User: How does this minibinder sit on its target, a Tll0287-like domain-containing protein from Gammaproteobacteria?

Target: MRLVSFALLAALSGSTLAAPDLQKLSAEGAALIPPFQQHLLDTVKSALQDGGPAQAVAACQSLAPQIAAQHSAAPWQVGRTALKVRNPDNVPDAWERRVLEQFAARIAAGEPVAEVRHAEVVDGEFRLMKAIPTGEPCLACHGSAIKPELAAVIDQRYPADQARGFALGELRGAFSLRRPLDAQ

Starting design: QTNEEILKDILVDLFEKMLDIMLNHQMWFEDAVDFGLFDYLDVLDADDPSEAFDELIEKHEELKANHPSSADMYDQMLEVLQEMKDEWEASQ

Structure prediction before any mutation:
């Protein structure tokens, strides 16, 4: 007469939200990234056509926070964060910092960057982070051989820039998305 | 259409395709923009654009060899670099 109690306790272990709902919410969150990046792309293309390479860089970097805000449609907030920031608007909160540190450790241990993500329920919110790697293209702006034209734009805009000294395959930062669980 | 105008059109096409590749591999957007605009501009200043494309192809082949986890991205970039080189040579 005790087998029924054992089965019920196993079924009630809180797995109702663990796997399928987190996977669904992760897919919904990840689907917000392409429209956000397309908007950044369209902005850069327009600026390139209007004022050339220097204007394209300036427009992208100055407008990226505004574009992120426009794509933070309720119930979602969409953004990016990093441990070493060029733009201070990307400074992580305490939870994001812990996740970024965990991402850096997982990548250093050999986990493929493209597979590094984390989803968690935090204080009634679903939060998703997806790692962004350092690629060789990033070293053109963060290495020792920055072209003088680009260096001048970066130095003028970001006098406290910390986004340098990255190695290839290192963690550049992460997409950081969140939404309330009960706000649908 | 002058050679400078042809190279400018190729560079815009190259930049757009490279940016799409880098963003599909989820690179940090501003870094992808900076790379695409300033690393590829050397083609405009080259005495021989075909040779400049060959140097970029060699650089990306080295990157692919050294970073096998990103090989798909570099393969796509190599295809675009070869397309842009072929377009330039066909215009000559």
């Amino acid at each position: 007469m005790r087998l029924v109690s054992f089965a019920l306790l196993a079924a009630l272990s809180g797995s109702t939200l663990a796997a399928p709902d987190l996977q669904k919410l992760s897919a919904e969150g990840a689907a917000l990234i392409p429209p956000f990046q397309q908007h950044l792309l369209d902005t850069v293309k327009s600026a390139l056509q209007d004022g050339g390479p220097a204007q394209a860089v300036a427009a992208c970097q100055s407008l990226a926070p505004q574009i992120a805000a426009q794509h933070s449609a309720a119930p979602w907030q969409v953004g990016r964060t990093a441990l070493k920031v060029r733009n201070p608007d990307n400074v992580p909160d305490a939870w994001e910092r812990r996740v970024l540190e965990q991402f850096a450790a997982r990548i250093a241990a050999g986990e493929p960057v493209a597979e590094v993500r984390h989803a968690e329920v935090v204080d009634g919110e679903f939060r998703l982070m997806k790692a962004i790697p350092t690629g060789e293209p990033c070293l053109a702006c963060h290495g020792s051989a920055i072209k003088p034209e680009l260096a001048a734009v970066i130095d003028q805009r970001y006098p406290a820039d910390q986004a340098r000294g990255f190695a290839l395959g290192e963690l550049r930062g992460a997409f950081s998305l969140r939404r309330p669980l009960d706000a649908q | 259409q002058t050679n400078e105008e042809i190279l400018k059109d190729i560079l815009v096409d190259l930049f757009e395709k490279m940016l799409d590749i880098m963003l599909n591999h989820q690179m940090w957007f501003e870094d992808a923009v900076d790379f695409g605009l300033f690393d590829y501009l050397d083609v405009l200043d080259a005495d021989d654009p075909s040779e400049a494309f060959d140097e970029l192809i060699e650089k990306h082949e080295e990157l692919k060899a050294n970073h096998p986890s990103s090989a798909d991205m570099y393969d796509q970039m190599l295809e675009v670099l070869q397309e842009m080189k072929d377009e330039w040579e066909a215009s000559q």

Expert: The binder's first helix lays Phe15 and Leu19 against a hydrophobic patch formed by target Leu41, Val44 and Leu48. In the following loop, Met27 meets target Pro137 and Cys138, while Trp28 rests against target Arg80, Ile132 and Arg172. The second helix adds Phe29 and Val33 to the hydrophobic patch, and its Glu30 and Asp31 form salt bridges with target Arg80 and Arg172, respectively.

All structures and binding effects here are computed estimates that only experiments could confirm.

User: What does Phe29Val + Asp31Glu do?

Expert: This design underperforms the start in silico. Originally, Phe29 sits among target Leu40, Leu41, Val44 and Cys60, and Asp31 bonds with target His142 and Arg172. The variant has no reliable pose, so its contacts cannot show which substitution is responsible. The start remains the running best.

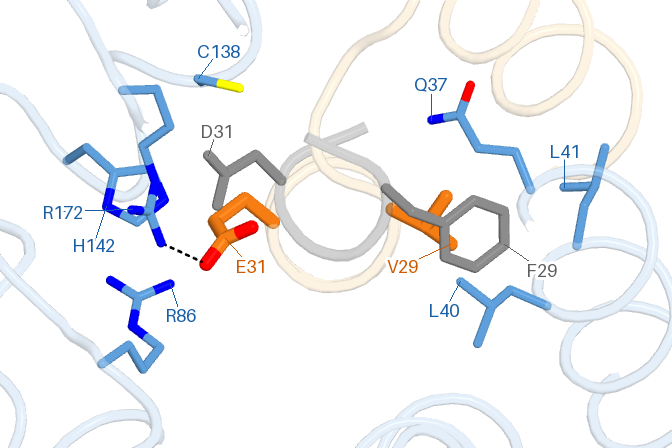
Phe29Val + Asp31Glu near target Leu40, Leu41, His142 and Arg172, with old side chains gray, new ones orange and target residues blue. In every panel, a dashed line is a polar contact in that particular model; the text goes by what most predictions agree on, which may be fewer bonds.

User: And Gln26Glu + Trp28Asp?

Expert: Predicted binding is about the same, so the start stays. Asp28 trades the broad contact of tryptophan for salt bridges to target Arg80 and Arg172, while binder Glu30 switches from the former arginine to the latter. Position 26 only grazes the target either way. New charge pairing may offset lost packing.

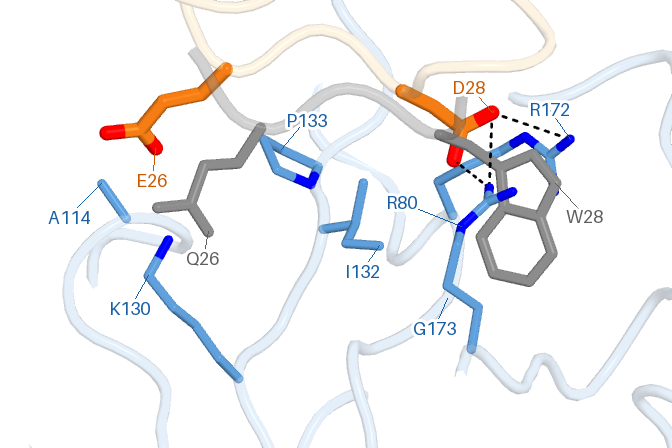
Gln26Glu + Trp28Asp beside target Arg80, Lys130, Ile132 and Arg172.

User: How about Glu30Phe + Phe38Met?

Expert: It is predicted to bind worse than the start and is dropped. It removes the acid that pairs with target Arg80 and the ring that lies against target Lys147, Glu149 and Leu150. Either loss could matter, and the new placement is uncertain.

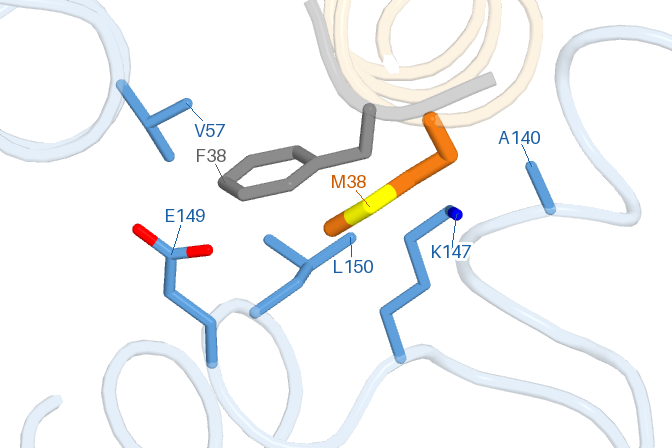
Phe38Met laid onto the earlier design's pose, near target Lys147, Glu149 and Leu150.

User: What happens with Gln26Glu + Asp34Phe?

Expert: This design far outperforms the start in silico and becomes the running best. Where Asp34 touches target Leu150, Phe34 nestles among target Val57, Arg86, Cys141 and Ile154, a largely nonpolar site that plausibly suits a ring better than a carboxylate. Glu26 turns a glancing contact into a salt bridge with target Lys130, and binder Asp31 gains one with target Arg86. The credit cannot be divided between the substitutions, and both carry forward.

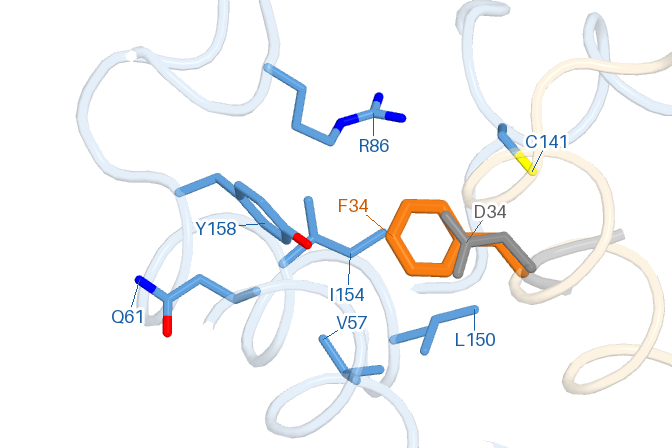
Asp34Phe among target Val57, Arg86, Cys141, Leu150 and Ile154.

User: What about Val12Asn + Glu30Tyr on that background?

Expert: Predicted binding is far worse, so neither is kept. In the running best, Val12 leans on target Lys45, Leu48 and Gln49, and Glu30 pairs with target Arg80. Asparagine is more polar than valine and tyrosine lacks the charge, but without a dependable pose these are only possible causes.

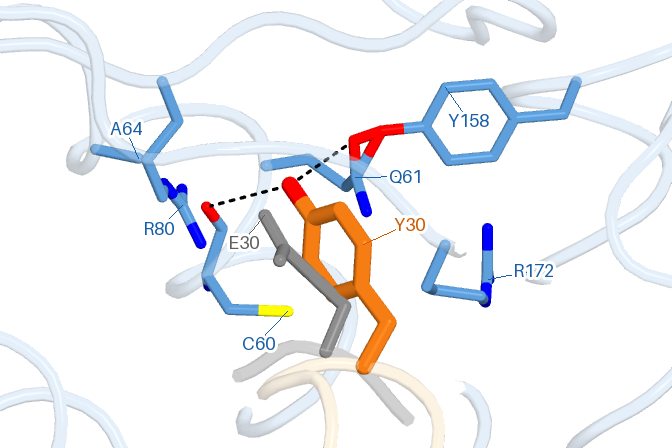
Glu30Tyr near target Cys60, Arg80 and Tyr158.

User: And Val33Tyr?

Expert: It underperforms the running best in silico by a wide margin. Val33 fits against target Val44 and Cys60, and the tyrosine variant cannot be placed with confidence. There is probably too little room for a large ring, and valine stays.

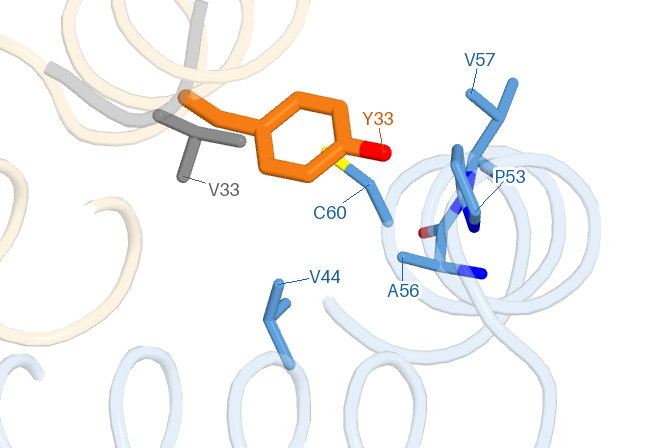
Val33Tyr beside target Val44, Ala56, Val57 and Cys60.

User: How does Glu30Leu fare?

Expert: It is predicted to bind far worse, with no trustworthy pose, so Glu30 is retained. Leucine might replace the glutamate's contact with target Cys60, but it cannot make the salt bridge to target Arg80. Because this substitution comes alone, it suggests that losing Glu30 also hurts the earlier designs with aromatic rings here.

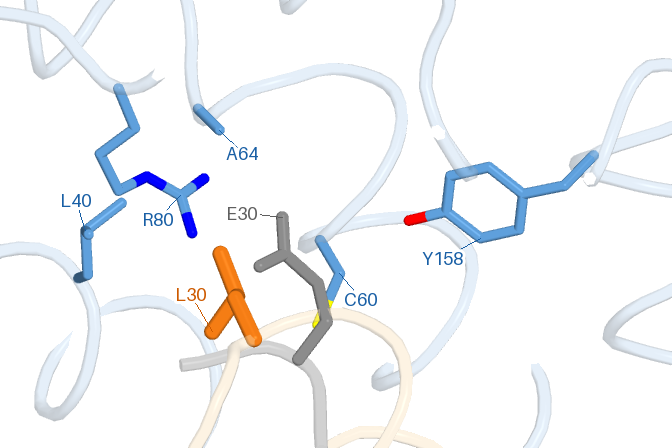
Glu30Leu laid onto the earlier design's pose, near target Cys60 and Arg80.

User: What comes of Glu26Val + Met27Ser?

Expert: The pair heavily underperforms the running best in silico and is set aside. Val26 gives up the salt bridge to target Lys130 and moves onto target Pro137 and Cys138, the former partners of Met27. Ser27 instead touches target Ile132 and makes a backbone hydrogen bond to target Gln37. The whole binder shifts, and its Phe15 leaves target Val44. The new contacts apparently fail to repay those lost.

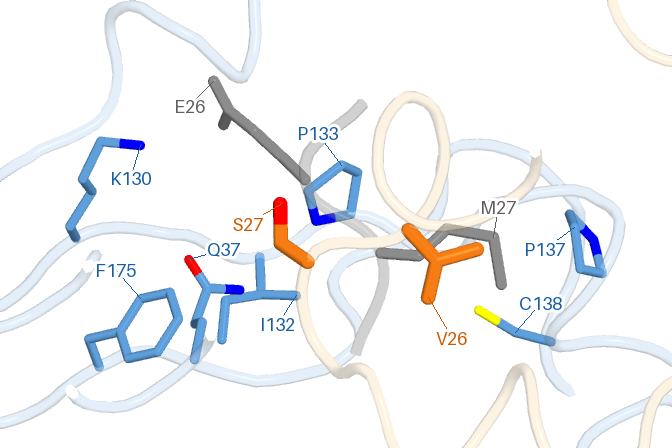
Glu26Val + Met27Ser near target Gln37, Lys130, Ile132, Pro137 and Cys138.

User: What about Phe29Glu?

Expert: This design is predicted to bind far worse than the running best, which stands. Phe29 lies against target Leu40, Leu41 and Val44. The variant's pose is unresolved, but a carboxylate there would likely shed water without finding a compensating charge.

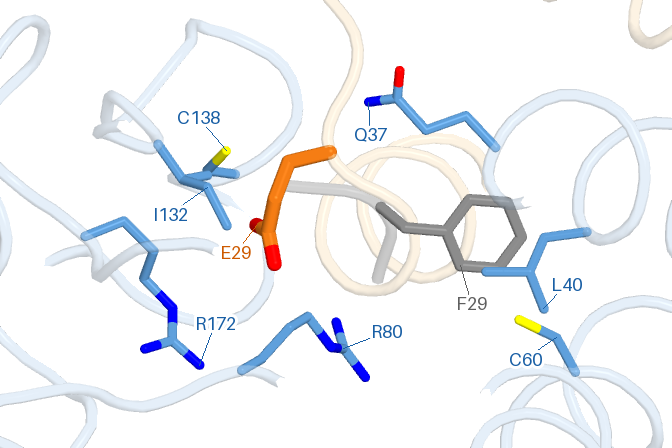
Phe29Glu with target Gln37, Leu40, Cys60 and Arg80.

User: And Trp28His + Phe29Val?

Expert: In silico it underperforms greatly, and neither substitution is kept. Both side chains shrink, which could loosen the fit of position 28 against target Arg80, Ile132 and Arg172, and of position 29 against the hydrophobic patch. No reliable pose confirms this. Valine at 29 again accompanies a loss, though never alone.

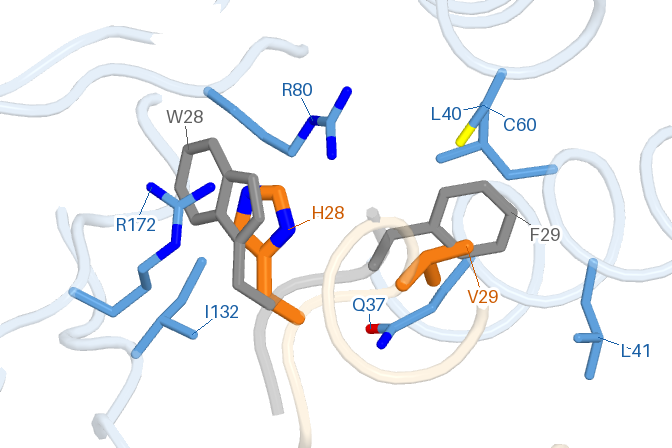
Trp28His + Phe29Val near target Leu40, Leu41, Arg80, Ile132 and Arg172.

User: What does Phe38Tyr do?

Expert: It is predicted to bind better and becomes the running best. Phe38 at this stage contacts only target Leu150, whereas Tyr38 also reaches target Cys141 and Lys147. A side chain with a polar tip may suit the edge of this target loop.

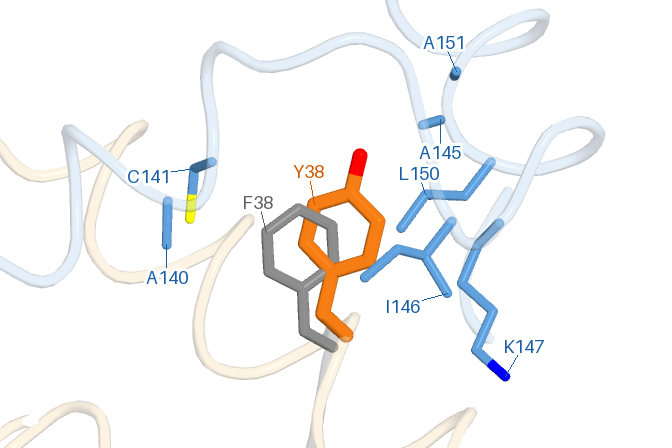
Phe38Tyr beside target Cys141, Lys147 and Leu150.

User: How about Phe35Met + Leu37Val?

Expert: This design underperforms the running best in silico and is dropped. Phe35 covers target Pro137, Ala140 and Cys141, while Met35 merely brushes target Cys138. Val37 keeps target Pro53 and Leu150 but lacks leucine's reach to target Leu48 and Ala56. Thinner packing at either position could explain the result.

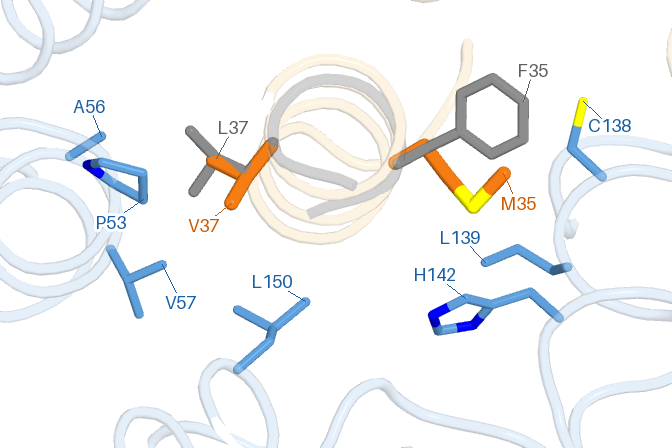
Phe35Met + Leu37Val near target Pro53, Ala56, Cys138 and Leu150.

User: And Phe34Tyr?

Expert: Predicted binding is essentially unchanged, and Phe34 stays. Tyrosine meets the same target residues, Val57, Arg86, Cys141 and Ile154, although binder Asp31 loses its salt bridge to that arginine. The ring seems to be what counts, with no net benefit from the hydroxyl.

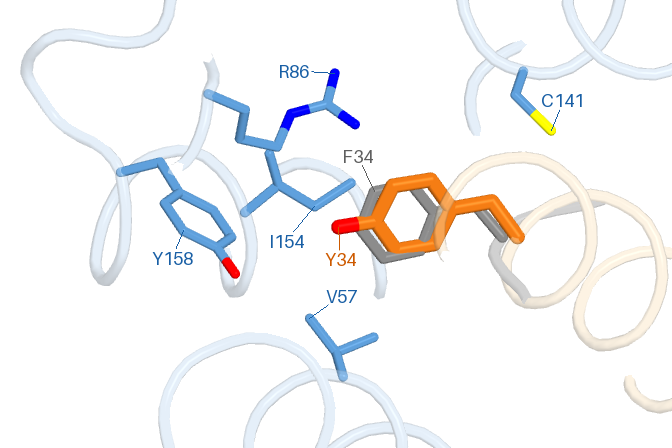
Phe34Tyr among target Val57, Arg86, Cys141, Ile154 and Tyr158.

User: What happens with Met22Gly?

Expert: It is predicted to bind far worse, so methionine remains. Met22 rests on target Pro137, while glycine makes no lasting contact. Glycine also tends to destabilize helices, so the cost may extend to the shape of the binder's first helix.

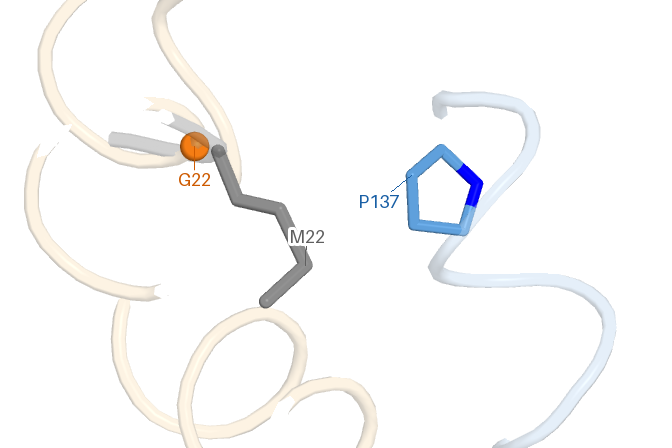
Met22Gly beside target Pro137.

User: How does Leu19Phe + Glu30Asp fare?

Expert: It underperforms the running best in silico by a large margin, and both substitutions are dropped. Leu19 sits against target Leu41, while Glu30 touches target Cys60 and pairs with target Arg80. Aspartate keeps the charge but is one carbon shorter and may not reach, and phenylalanine may crowd the hydrophobic patch. With the variant's placement uncertain, neither explanation can be confirmed.

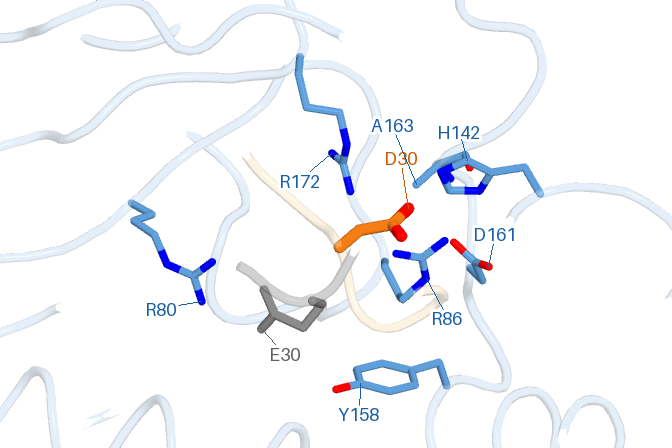
Glu30Asp laid onto the earlier design's pose, near target Arg80, Arg86 and Arg172.

User: What about Met27Ile + Tyr38Asn?

Expert: The pair outperforms the running best in silico, and both carry forward. Ile27 keeps methionine's contact with target Pro137 and exchanges target Cys138 for Gly135. Asn38 gives up the ring's packing on target Cys141 and Leu150, but hydrogen bonds to the backbone of target Ala145 and Lys147 and touches Ile146 between them. A short amide plausibly suits that loop's backbone, though neither substitution is tested alone.

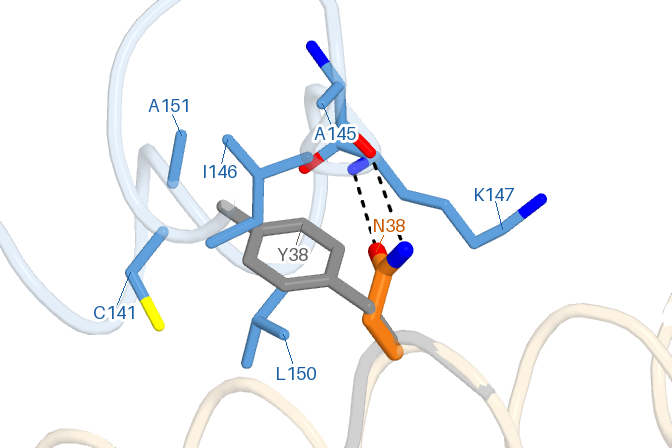
Tyr38Asn beside target Ala145, Ile146, Lys147 and Leu150.

User: And Leu37Lys?

Expert: This design is predicted to bind far worse, so leucine stays. Leu37 lies among target Leu48, Pro53, Ala56 and Leu150, whereas Lys37 keeps only the proline and adds target Val57. Contacts along the binder's first helix also change, with Asp20 pairing with target Lys45 and Phe15 leaving target Val44. A charged side chain probably fits poorly in the nonpolar site that leucine fills.

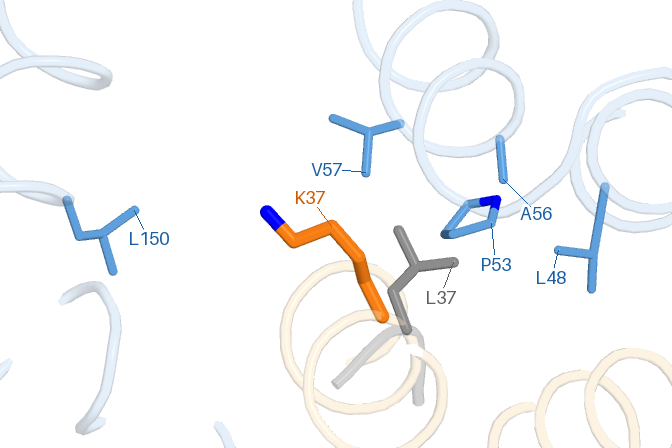
Leu37Lys among target Leu48, Pro53, Ala56, Val57 and Leu150.

User: Which design is best overall?

Expert: The one carrying Gln26Glu + Met27Ile + Asp34Phe + Phe38Asn relative to the start. It is predicted to bind far better than the start, and its interface is modelled with confidence.

Final design: QTNEEILKDILVDLFEKMLDIMLNHEIWFEDAVFFGLNDYLDVLDADDPSEAFDELIEKHEELKANHPSSADMYDQMLEVLQEMKDEWEASQ

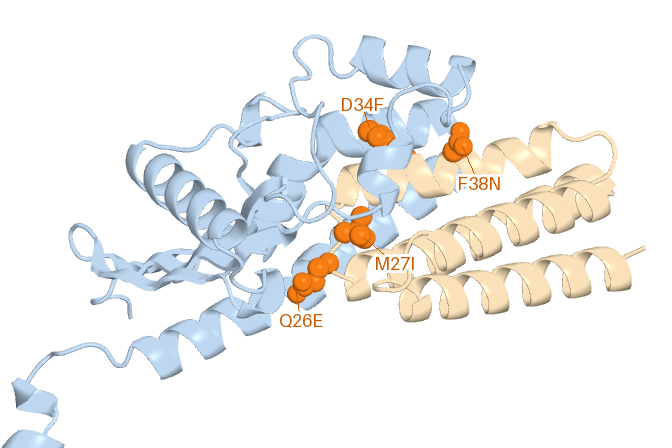
The whole final complex, with the target pale blue, the binder pale orange and the side chains that differ from the start as orange spheres.

User: What does this target want from a binder?

Expert: The predictions favor a closely fitted hydrophobic face on the binder's second helix. That means Phe29 against target Leu40, Leu41 and Val44, a small side chain like valine at 33, and phenylalanine or tyrosine at 34 among target Val57, Cys141 and Ile154. Leu37 extends this face to target Leu48 and Pro53, while binder Met22, Ile27 and Phe35 surround target Pro137 with nonpolar groups.

Around that face, the favored designs pair binder acids with target bases: Glu26 with Lys130, Glu30 with Arg80, and Asp31 with Arg86 and Arg172. Binder position 28 keeps tryptophan against the arginines, although aspartate appears tolerated in one paired substitution. At binder position 38, a polar group seems to suit the target loop from Ala145 to Lys147.

The predictions argue against charge at binder positions 29 or 37, a large ring at 33 and glycine at 22. They also discourage replacing Glu30, since every design that does so underperforms in silico, including the one that keeps the negative charge.